Client: Which surface of the target does the binder cover?

Consultant: A mostly helical, heavily charged face of large ribosomal subunit protein uL29 from Planctomycetota, with a few exposed hydrophobic side chains. The structures and outcomes here are computed: plausible, but untested by experiment.

Client: The target sequence is: MTPAEVKKLSIEDLRAEATRLRRDIFELRCRTTSDKIPDNSRIGKSRKDLARVLTEQTARRAATKTAATAAKN

The starting antibody Fv, with its heavy chain (HC) and light chain (LC) each numbered sequentially, is: VH: DVKLVESGGGLVKLGGSLKLSCAASGFNFEDYSMSWVRQTPEKRLELVAVIRSITGVTYYPDTVKGRFTISRDNAQNTLYLQMSSLKSEDTALYYCARQSITSSYSIDYWGQGTTLTVSS VL: DVVMTQTPLSLPVSLGDQASISCRSSQSYLSIDGYTFLHWYLQKPGQSPKLLIYKVSNRASGVPDRFSGSGSGTDFTLKISRVEAEDLGVYFCSQVYGDSTTFGGGTKLEIK

Folding the sequences together gives this model.
Amino acid sequence: MTPAEVKKLSIEDLRAEATRLRRDIFELRCRTTSDKIPDNSRIGKSRKDLARVLTEQTARRAATKTAATAAKN
Amino acid sequence: DVKLVESGGGLVKLGGSLKLSCAASGFNFEDYSMSWVRQTPEKRLELVAVIRSITGVTYYPDTVKGRFTISRDNAQNTLYLQMSSLKSEDTALYYCARQSITSSYSIDYWGQGTTLTVSS
Amino acid sequence: DVVMTQTPLSLPVSLGDQASISCRSSQSYLSIDGYTFLHWYLQKPGQSPKLLIYKVSNRASGVPDRFSGSGSGTDFTLKISRVEAEDLGVYFCSQVYGDSTTFGGGTKLEIK
Repeated sequence: MTPAEVKKLSIEDLRAEATRLRRDIFELRCRTTSDKIPDNSRIGKSRKDLARVLTEQTARRAATKTAATAAKN
Repeated sequence: DVKLVESGGGLVKLGGSLKLSCAASGFNFEDYSMSWVRQTPEKRLELVAVIRSITGVTYYPDTVKGRFTISRDNAQNTLYLQMSSLKSEDTALYYCARQSITSSYSIDYWGQGTTLTVSS
Repeated sequence: DVVMTQTPLSLPVSLGDQASISCRSSQSYLSIDGYTFLHWYLQKPGQSPKLLIYKVSNRASGVPDRFSGSGSGTDFTLKISRVEAEDLGVYFCSQVYGDSTTFGGGTKLEIK
């Protein structure tokens, strides 16, 4: 998922995707698949997507805080 | 244009096996979670399997768990459903479905479907 | 397990009437880490389903504004302010929670 696509998500979609990615990463780490493509590659890609989602959540919280501070002043 | 074309349906005896395919085009296939949804003769819709984008984590409802396997080939833009131990209840029109995070995990595109008939 | 109940099963209308379709979920929440999303699909005769409304009230691309969705918790409603012939077919609600999707049984919108 690209950074541009992440910016289009609602706050509810961001929370849902973060929850699903955390669960997926956990399940990939718990699976025993000796004959398949290494789960480390999928885990790495999934962690990058999770980081993008969390970065966007943080950016929106910061923007909300800045707007609230400006309104008080 | 987004296009999903299912194939591989047919008539199969009880306990038999069949593999469905879905050719995807018009979008970056690997970025999307994909699913199979079936429509019974009574016209009810039922999720059959999901495979997540990137992670490849799968989900199956209890009705098919252990009998069906969803898989994807991102290099070939193809989704698969391997079905085994087929029951009469599996008779349905099987749709290939694309899920979109930007529309809250809705199925924003459906194929035309391929029919599985399980005979006794 | 989540059960989605749609009422009515069949809704005969005259063209130009308002139509209202109800969808009820057996559960209003998921595990502490999940969100649920409520969507509506229309299946016209001889066609595949198409996304109509996502996340309760958001119209999909190309969907006329005579379609509106509302609701919260376990109770959701799809309204068509002025039914046109192209609106005829079977309407399905669905709920997404975790990796699962559950569909309602469908409501057939048909002419009296």

Does the HC I101W, LC Y35E variant hold the target more tightly?

Consultant: Seemingly not; its predicted grip loosens sharply. HC I101 nestles against target M1, L9 and E17, and LC Y35 covers target A16. The variant has no reliable pose, so crowding by tryptophan and lost packing with glutamate are only guesses.

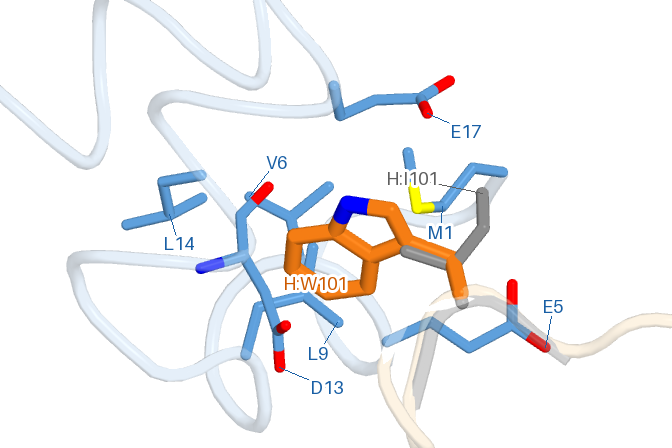
HC I101W overlaid on the baseline pose near target M1, L9 and E17, with the old side chain gray, the new orange and the target blue. Here and below, any dashes link polar atoms that lie close in one sampled model; the text follows the consensus of the predictions, so the two can differ.

Client: Any binding penalty from HC G56S with LC F37W and K55I?

Consultant: Yes, a large predicted penalty, with no dependable pose. LC F37 rests on target E12, D13 and A16. LC K55 hydrogen-bonds to target S10 and forms a salt bridge with E12, neither of which isoleucine's side chain can do.

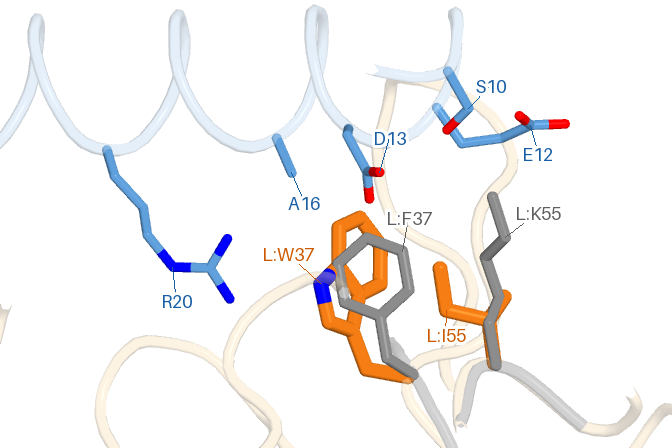
LC F37W and K55I overlaid on the baseline pose near target S10, E12, D13 and A16.

Client: Do HC S53Y and I54H strengthen binding?

Consultant: Yes, predicted binding strengthens, and this becomes the baseline. HC S53 has no lasting contact, whereas tyrosine reaches target E17, packing and hydrogen-bonding. HC H54 keeps isoleucine's packing on target K45 and adds a hydrogen bond to D49. Both plausibly suit these acidic partners as donors. Salt bridges also appear from HC E30 to target K45 and LC K55 to target D13.

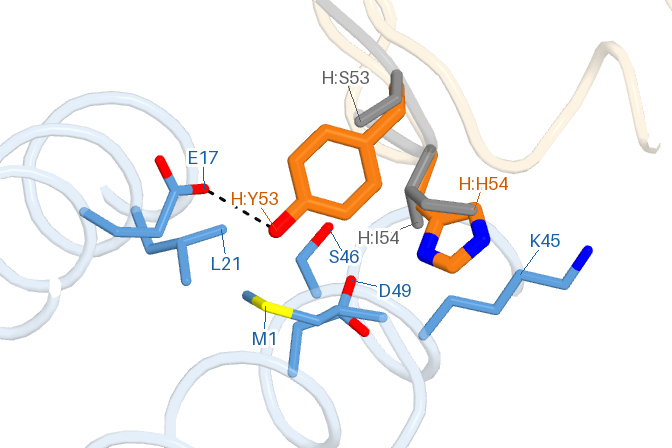
HC S53Y and I54H near target E17, K45 and D49.

Client: Does the design with HC Y53P, HC H54I and LC I32S grip more tightly?

Consultant: Seemingly not; the modelled grip loosens. The hydrogen bonds to target E17 and D49 from these HC positions disappear, and a new backbone bond to target R42 apparently cannot compensate. HC V57 also leaves target L28. LC I32 only grazes the target.

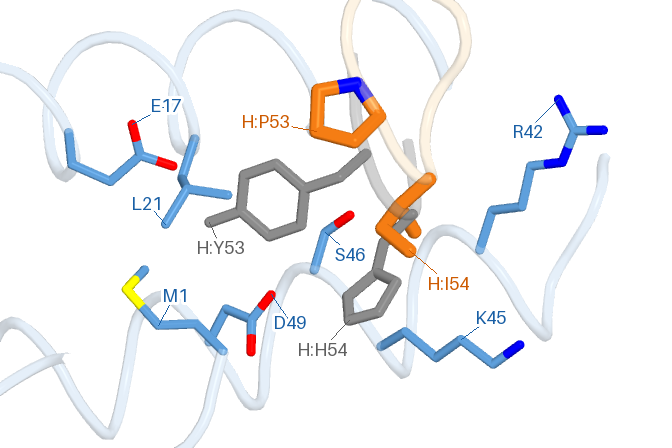
HC Y53P and H54I near target E17, R42, K45 and D49.

Client: Any penalty from HC S104E with LC S31D and D33E?

Consultant: Yes, a heavy one is predicted, and the pose is uncertain. HC S104 hydrogen-bonds to target D13, so glutamate there may face repulsion. The two LC positions have little contact to lose.

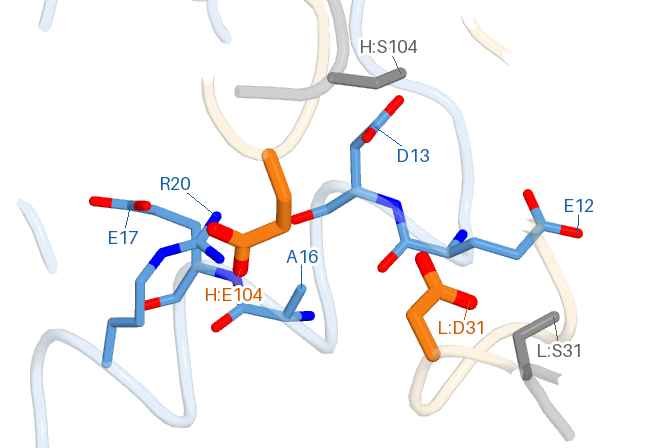
HC S104E and LC S31D overlaid on the baseline pose near target E12, D13 and E17.

Client: Do HC T102I and S104N strengthen binding?

Consultant: No, computed binding gets weaker. HC 102 shifts its packing from target E5 to K8, while asparagine at HC 104 loses serine's hydrogen bond to target D13. LC K55 also releases target S10. The short hydroxyl may simply fit better.

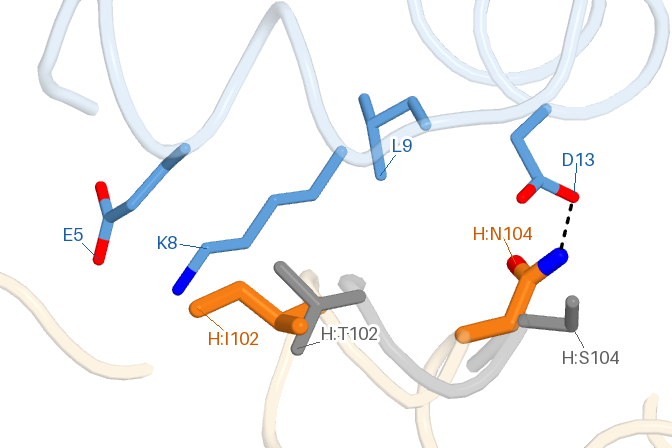
HC T102I and S104N near target E5, K8 and D13.

Client: Does the HC Y53G, V57L variant hold on more tightly?

Consultant: Seemingly not; its predicted grip is far looser, without a trustworthy pose. Glycine removes the ring that meets target E17 and may make the loop floppier. Leucine enlarges the valine lying on target D24, E27 and L28.

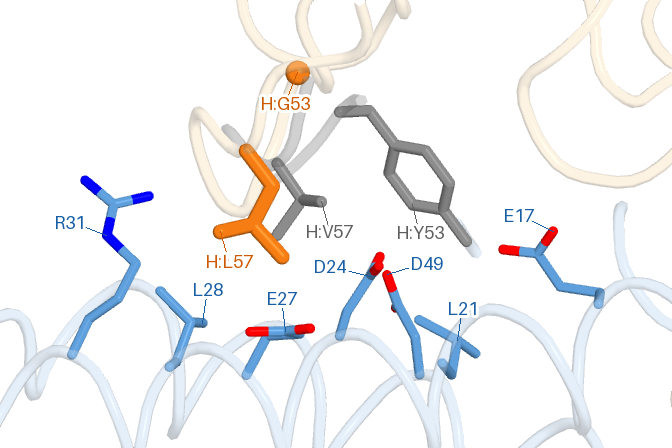
HC Y53G and V57L near target E17, D24, E27 and L28.

Client: Any penalty from HC E30I and LC K55T?

Consultant: Yes, a large modelled penalty, and no settled pose. Both remove charges that form salt bridges: HC E30 with target K45, and LC K55 with target E12 and D13. Either loss could matter.

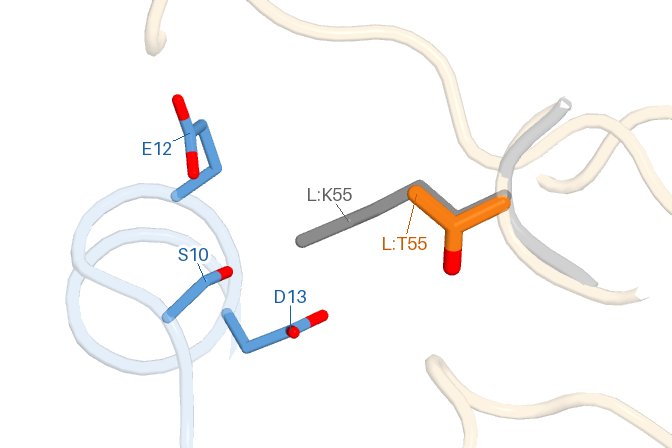
LC K55T overlaid on the baseline pose near target S10, E12 and D13.

Client: Do HC H54Y and V57K strengthen binding?

Consultant: No, predicted binding gets much weaker, and the placement is unreliable. Tyrosine may be too long to reproduce histidine's bond to target D49. Lysine might suit target D24 and E27, but it replaces compact packing against L28.

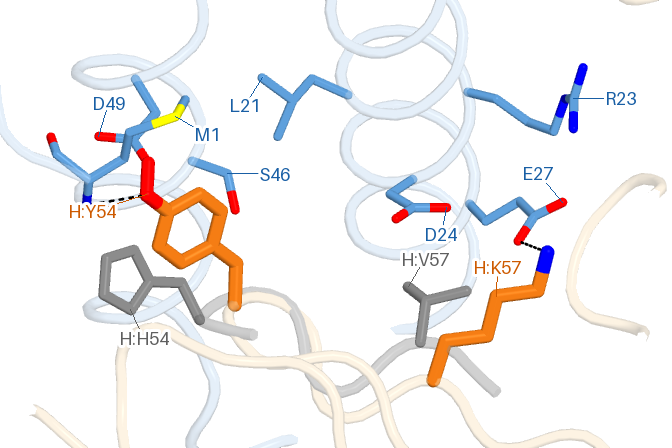
HC H54Y and V57K near target D24, E27 and D49.

Client: Does the design with HC Y32T, HC G56Y and LC D33Y hold more tightly?

Consultant: Seemingly yes; the computed grip tightens, making it the baseline. HC Y56 packs on target R42, which glycine only brushes, and aromatic rings suit arginine's flat end. The other two have no steady contact, and the salt bridge from HC E30 to target K45 goes. No single substitution can be credited.

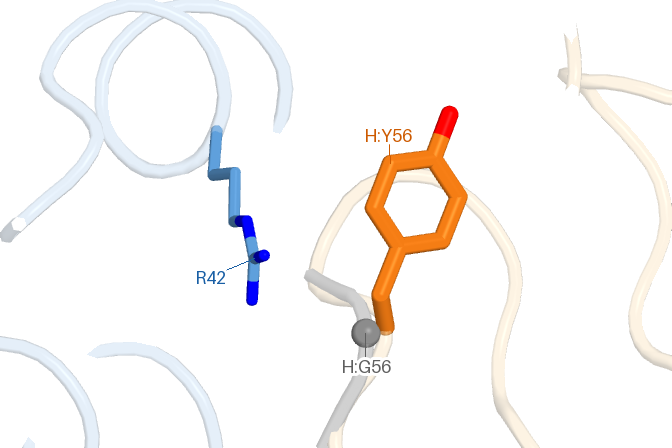
HC G56Y beside target R42.

Client: Any penalty from HC R52Y, HC Y105D and LC D99E?

Consultant: Yes, a severe predicted penalty, with no clear pose. The HC substitutions remove R52's salt bridges to target E17 and D24 and replace the ring on target A16 with an acid next to E17. LC D99 pairs with target R20 and R23; glutamate keeps that charge but alters the reach.

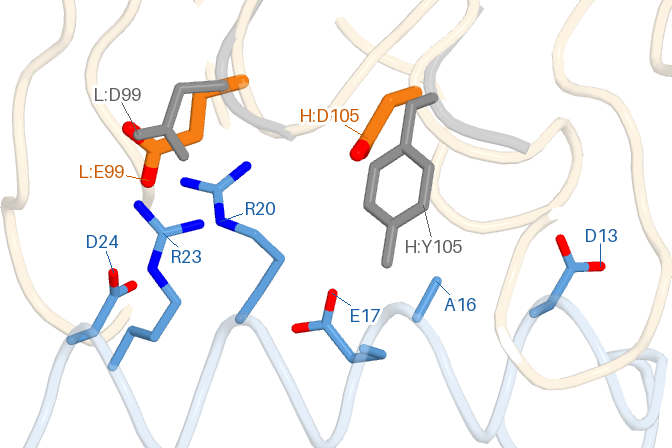
HC Y105D and LC D99E overlaid on the baseline pose near target A16, E17, R20 and R23.

Client: Do HC R52H and T102L strengthen binding?

Consultant: Yes, modelled binding strengthens, and both enter the baseline. Histidine gives up arginine's salt bridges but still packs on target R20, probably with less repulsion between positive charges. HC L102 meets target K8 instead of E5 and L9. The gain comes despite LC G98 losing its backbone bond to target R20.

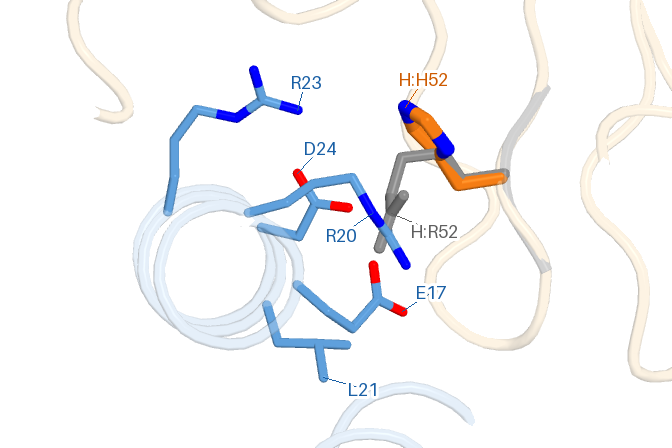
HC R52H near target E17, R20 and D24.

Client: Does the HC T55H, LC Y33N variant grip more tightly?

Consultant: Seemingly not; the predicted grip loosens greatly. HC T55 hydrogen-bonds to target D24 and packs on D24 and L28, whereas histidine lies against target R42. HC H52 gains bonds to target R20 and D24, apparently not enough. LC 33 has no steady contact either way, so losing threonine is the likelier cause.

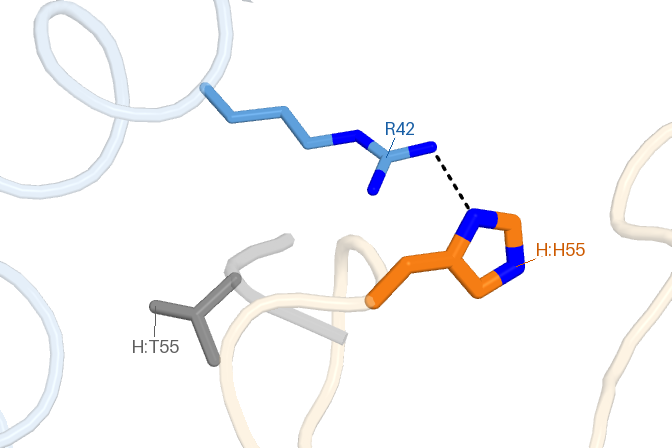
HC T55H near target R42, with the old binder overlaid on the new pose.

Client: Any penalty from HC H52R, Y53P and V57L?

Consultant: Yes, a large computed penalty. Arginine regains its salt bridges but sits near the positive target R20 and R23. Proline loses tyrosine's contacts, and leucine trades target L28 for R31. HC H54 and T55 also lose their bonds to target D49 and D24, suggesting a disturbed loop.

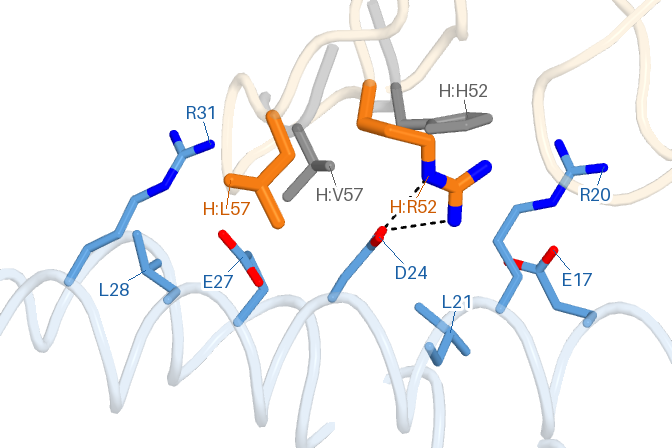
HC H52R and V57L near target E17, R20, D24 and R31.

Client: Do HC Y56G, HC V57L and LC A60F strengthen binding?

Consultant: No, predicted binding stays about the same. Packing on target R42 fades, but HC T55 gains a backbone hydrogen bond to it, perhaps compensating. Leucine keeps valine's partners, and LC 60 stays off the interface.

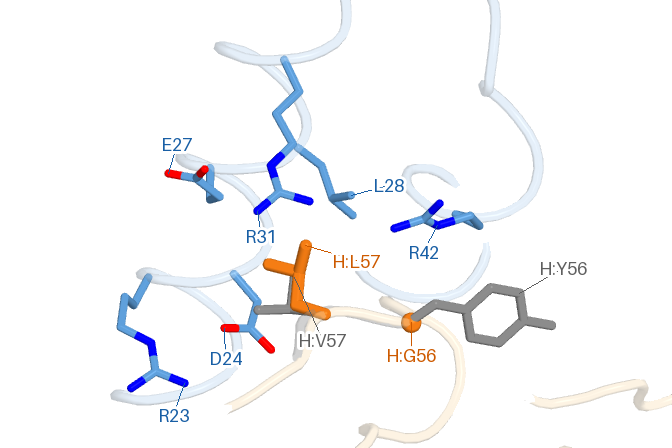
HC Y56G and V57L near target D24, E27, L28 and R42.

Client: With only HC Y56G and V57L, is the hold tighter?

Consultant: Seemingly not; the modelled grip stays similar to the baseline's, with the same contact changes. So LC A60F appears neutral. Leucine is tolerated here, which points toward the accompanying substitutions in its earlier setbacks.

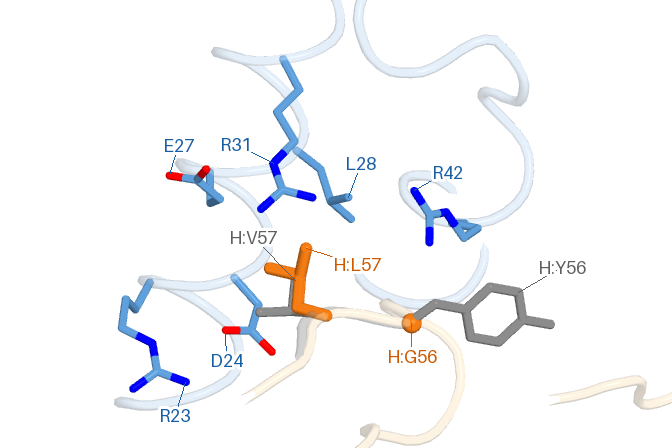
HC Y56G and V57L near target E27, L28, R31 and R42.

Client: Any penalty from HC Y56F and Y105F?

Consultant: None predicted, and no bonus either, so the baseline stays. HC F56 still packs on target R42. HC F105 loses the hydrogen bonds to target E17 but packs on A16 and E17, while HC L102 picks up target L9. The rings may matter more than their hydroxyls.

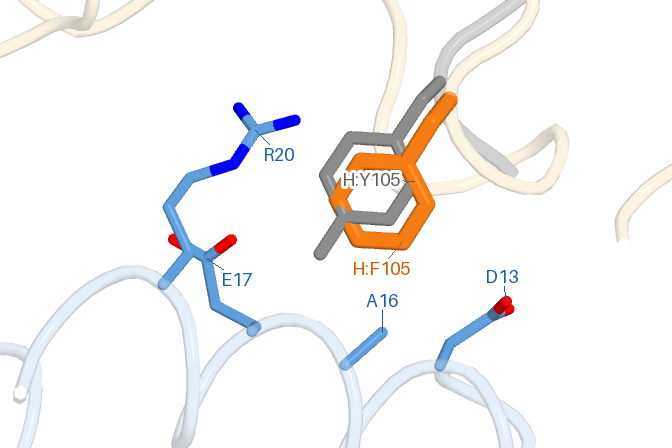
HC Y105F near target A16, E17 and R20.

Client: Which design comes out best overall?

Consultant: The one carrying HC Y32T, R52H, S53Y, I54H, G56Y and T102L with LC D33Y. It is predicted to bind far better than the start, with a confidently modelled interface.

Its sequence is: VH: DVKLVESGGGLVKLGGSLKLSCAASGFNFEDTSMSWVRQTPEKRLELVAVIHYHTYVTYYPDTVKGRFTISRDNAQNTLYLQMSSLKSEDTALYYCARQSILSSYSIDYWGQGTTLTVSS VL: DVVMTQTPLSLPVSLGDQASISCRSSQSYLSIYGYTFLHWYLQKPGQSPKLLIYKVSNRASGVPDRFSGSGSGTDFTLKISRVEAEDLGVYFCSQVYGDSTTFGGGTKLEIK

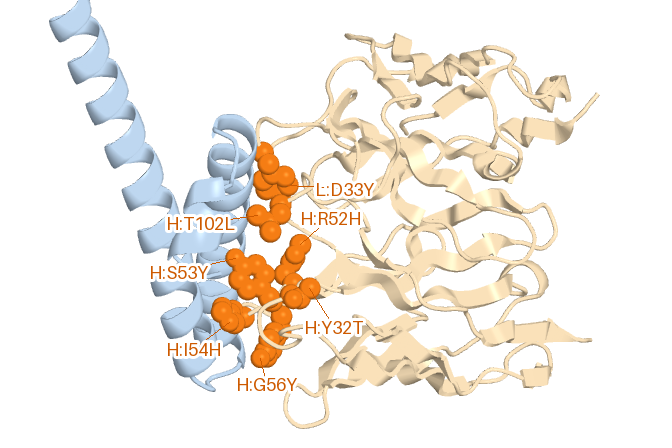
The whole final complex, target pale blue and binder pale orange, with changed side chains as orange spheres.

Client: What does this target want from a binder?

Consultant: The predictions favor an HC loop with histidine at 52 against target R20, followed by hydrogen-bonding side chains: Y53 for target E17, H54 for D49 and T55 for D24. HC 57 suits valine or leucine against target L28, while HC 56 is more permissive.

They also favor keeping HC I101 on target M1 and L9, HC S104 on target D13, and aromatic rings at HC 105, LC 35 and LC 37 around target A16. LC K55 and D99 supply polar partners for target S10 and R23.

Since most substitutions come in groups, the warnings are inferences: avoid proline or glycine at HC 53, extra bulk at HC 55 or 101, acids beside target D13 and E17, and removing the charge at LC 55.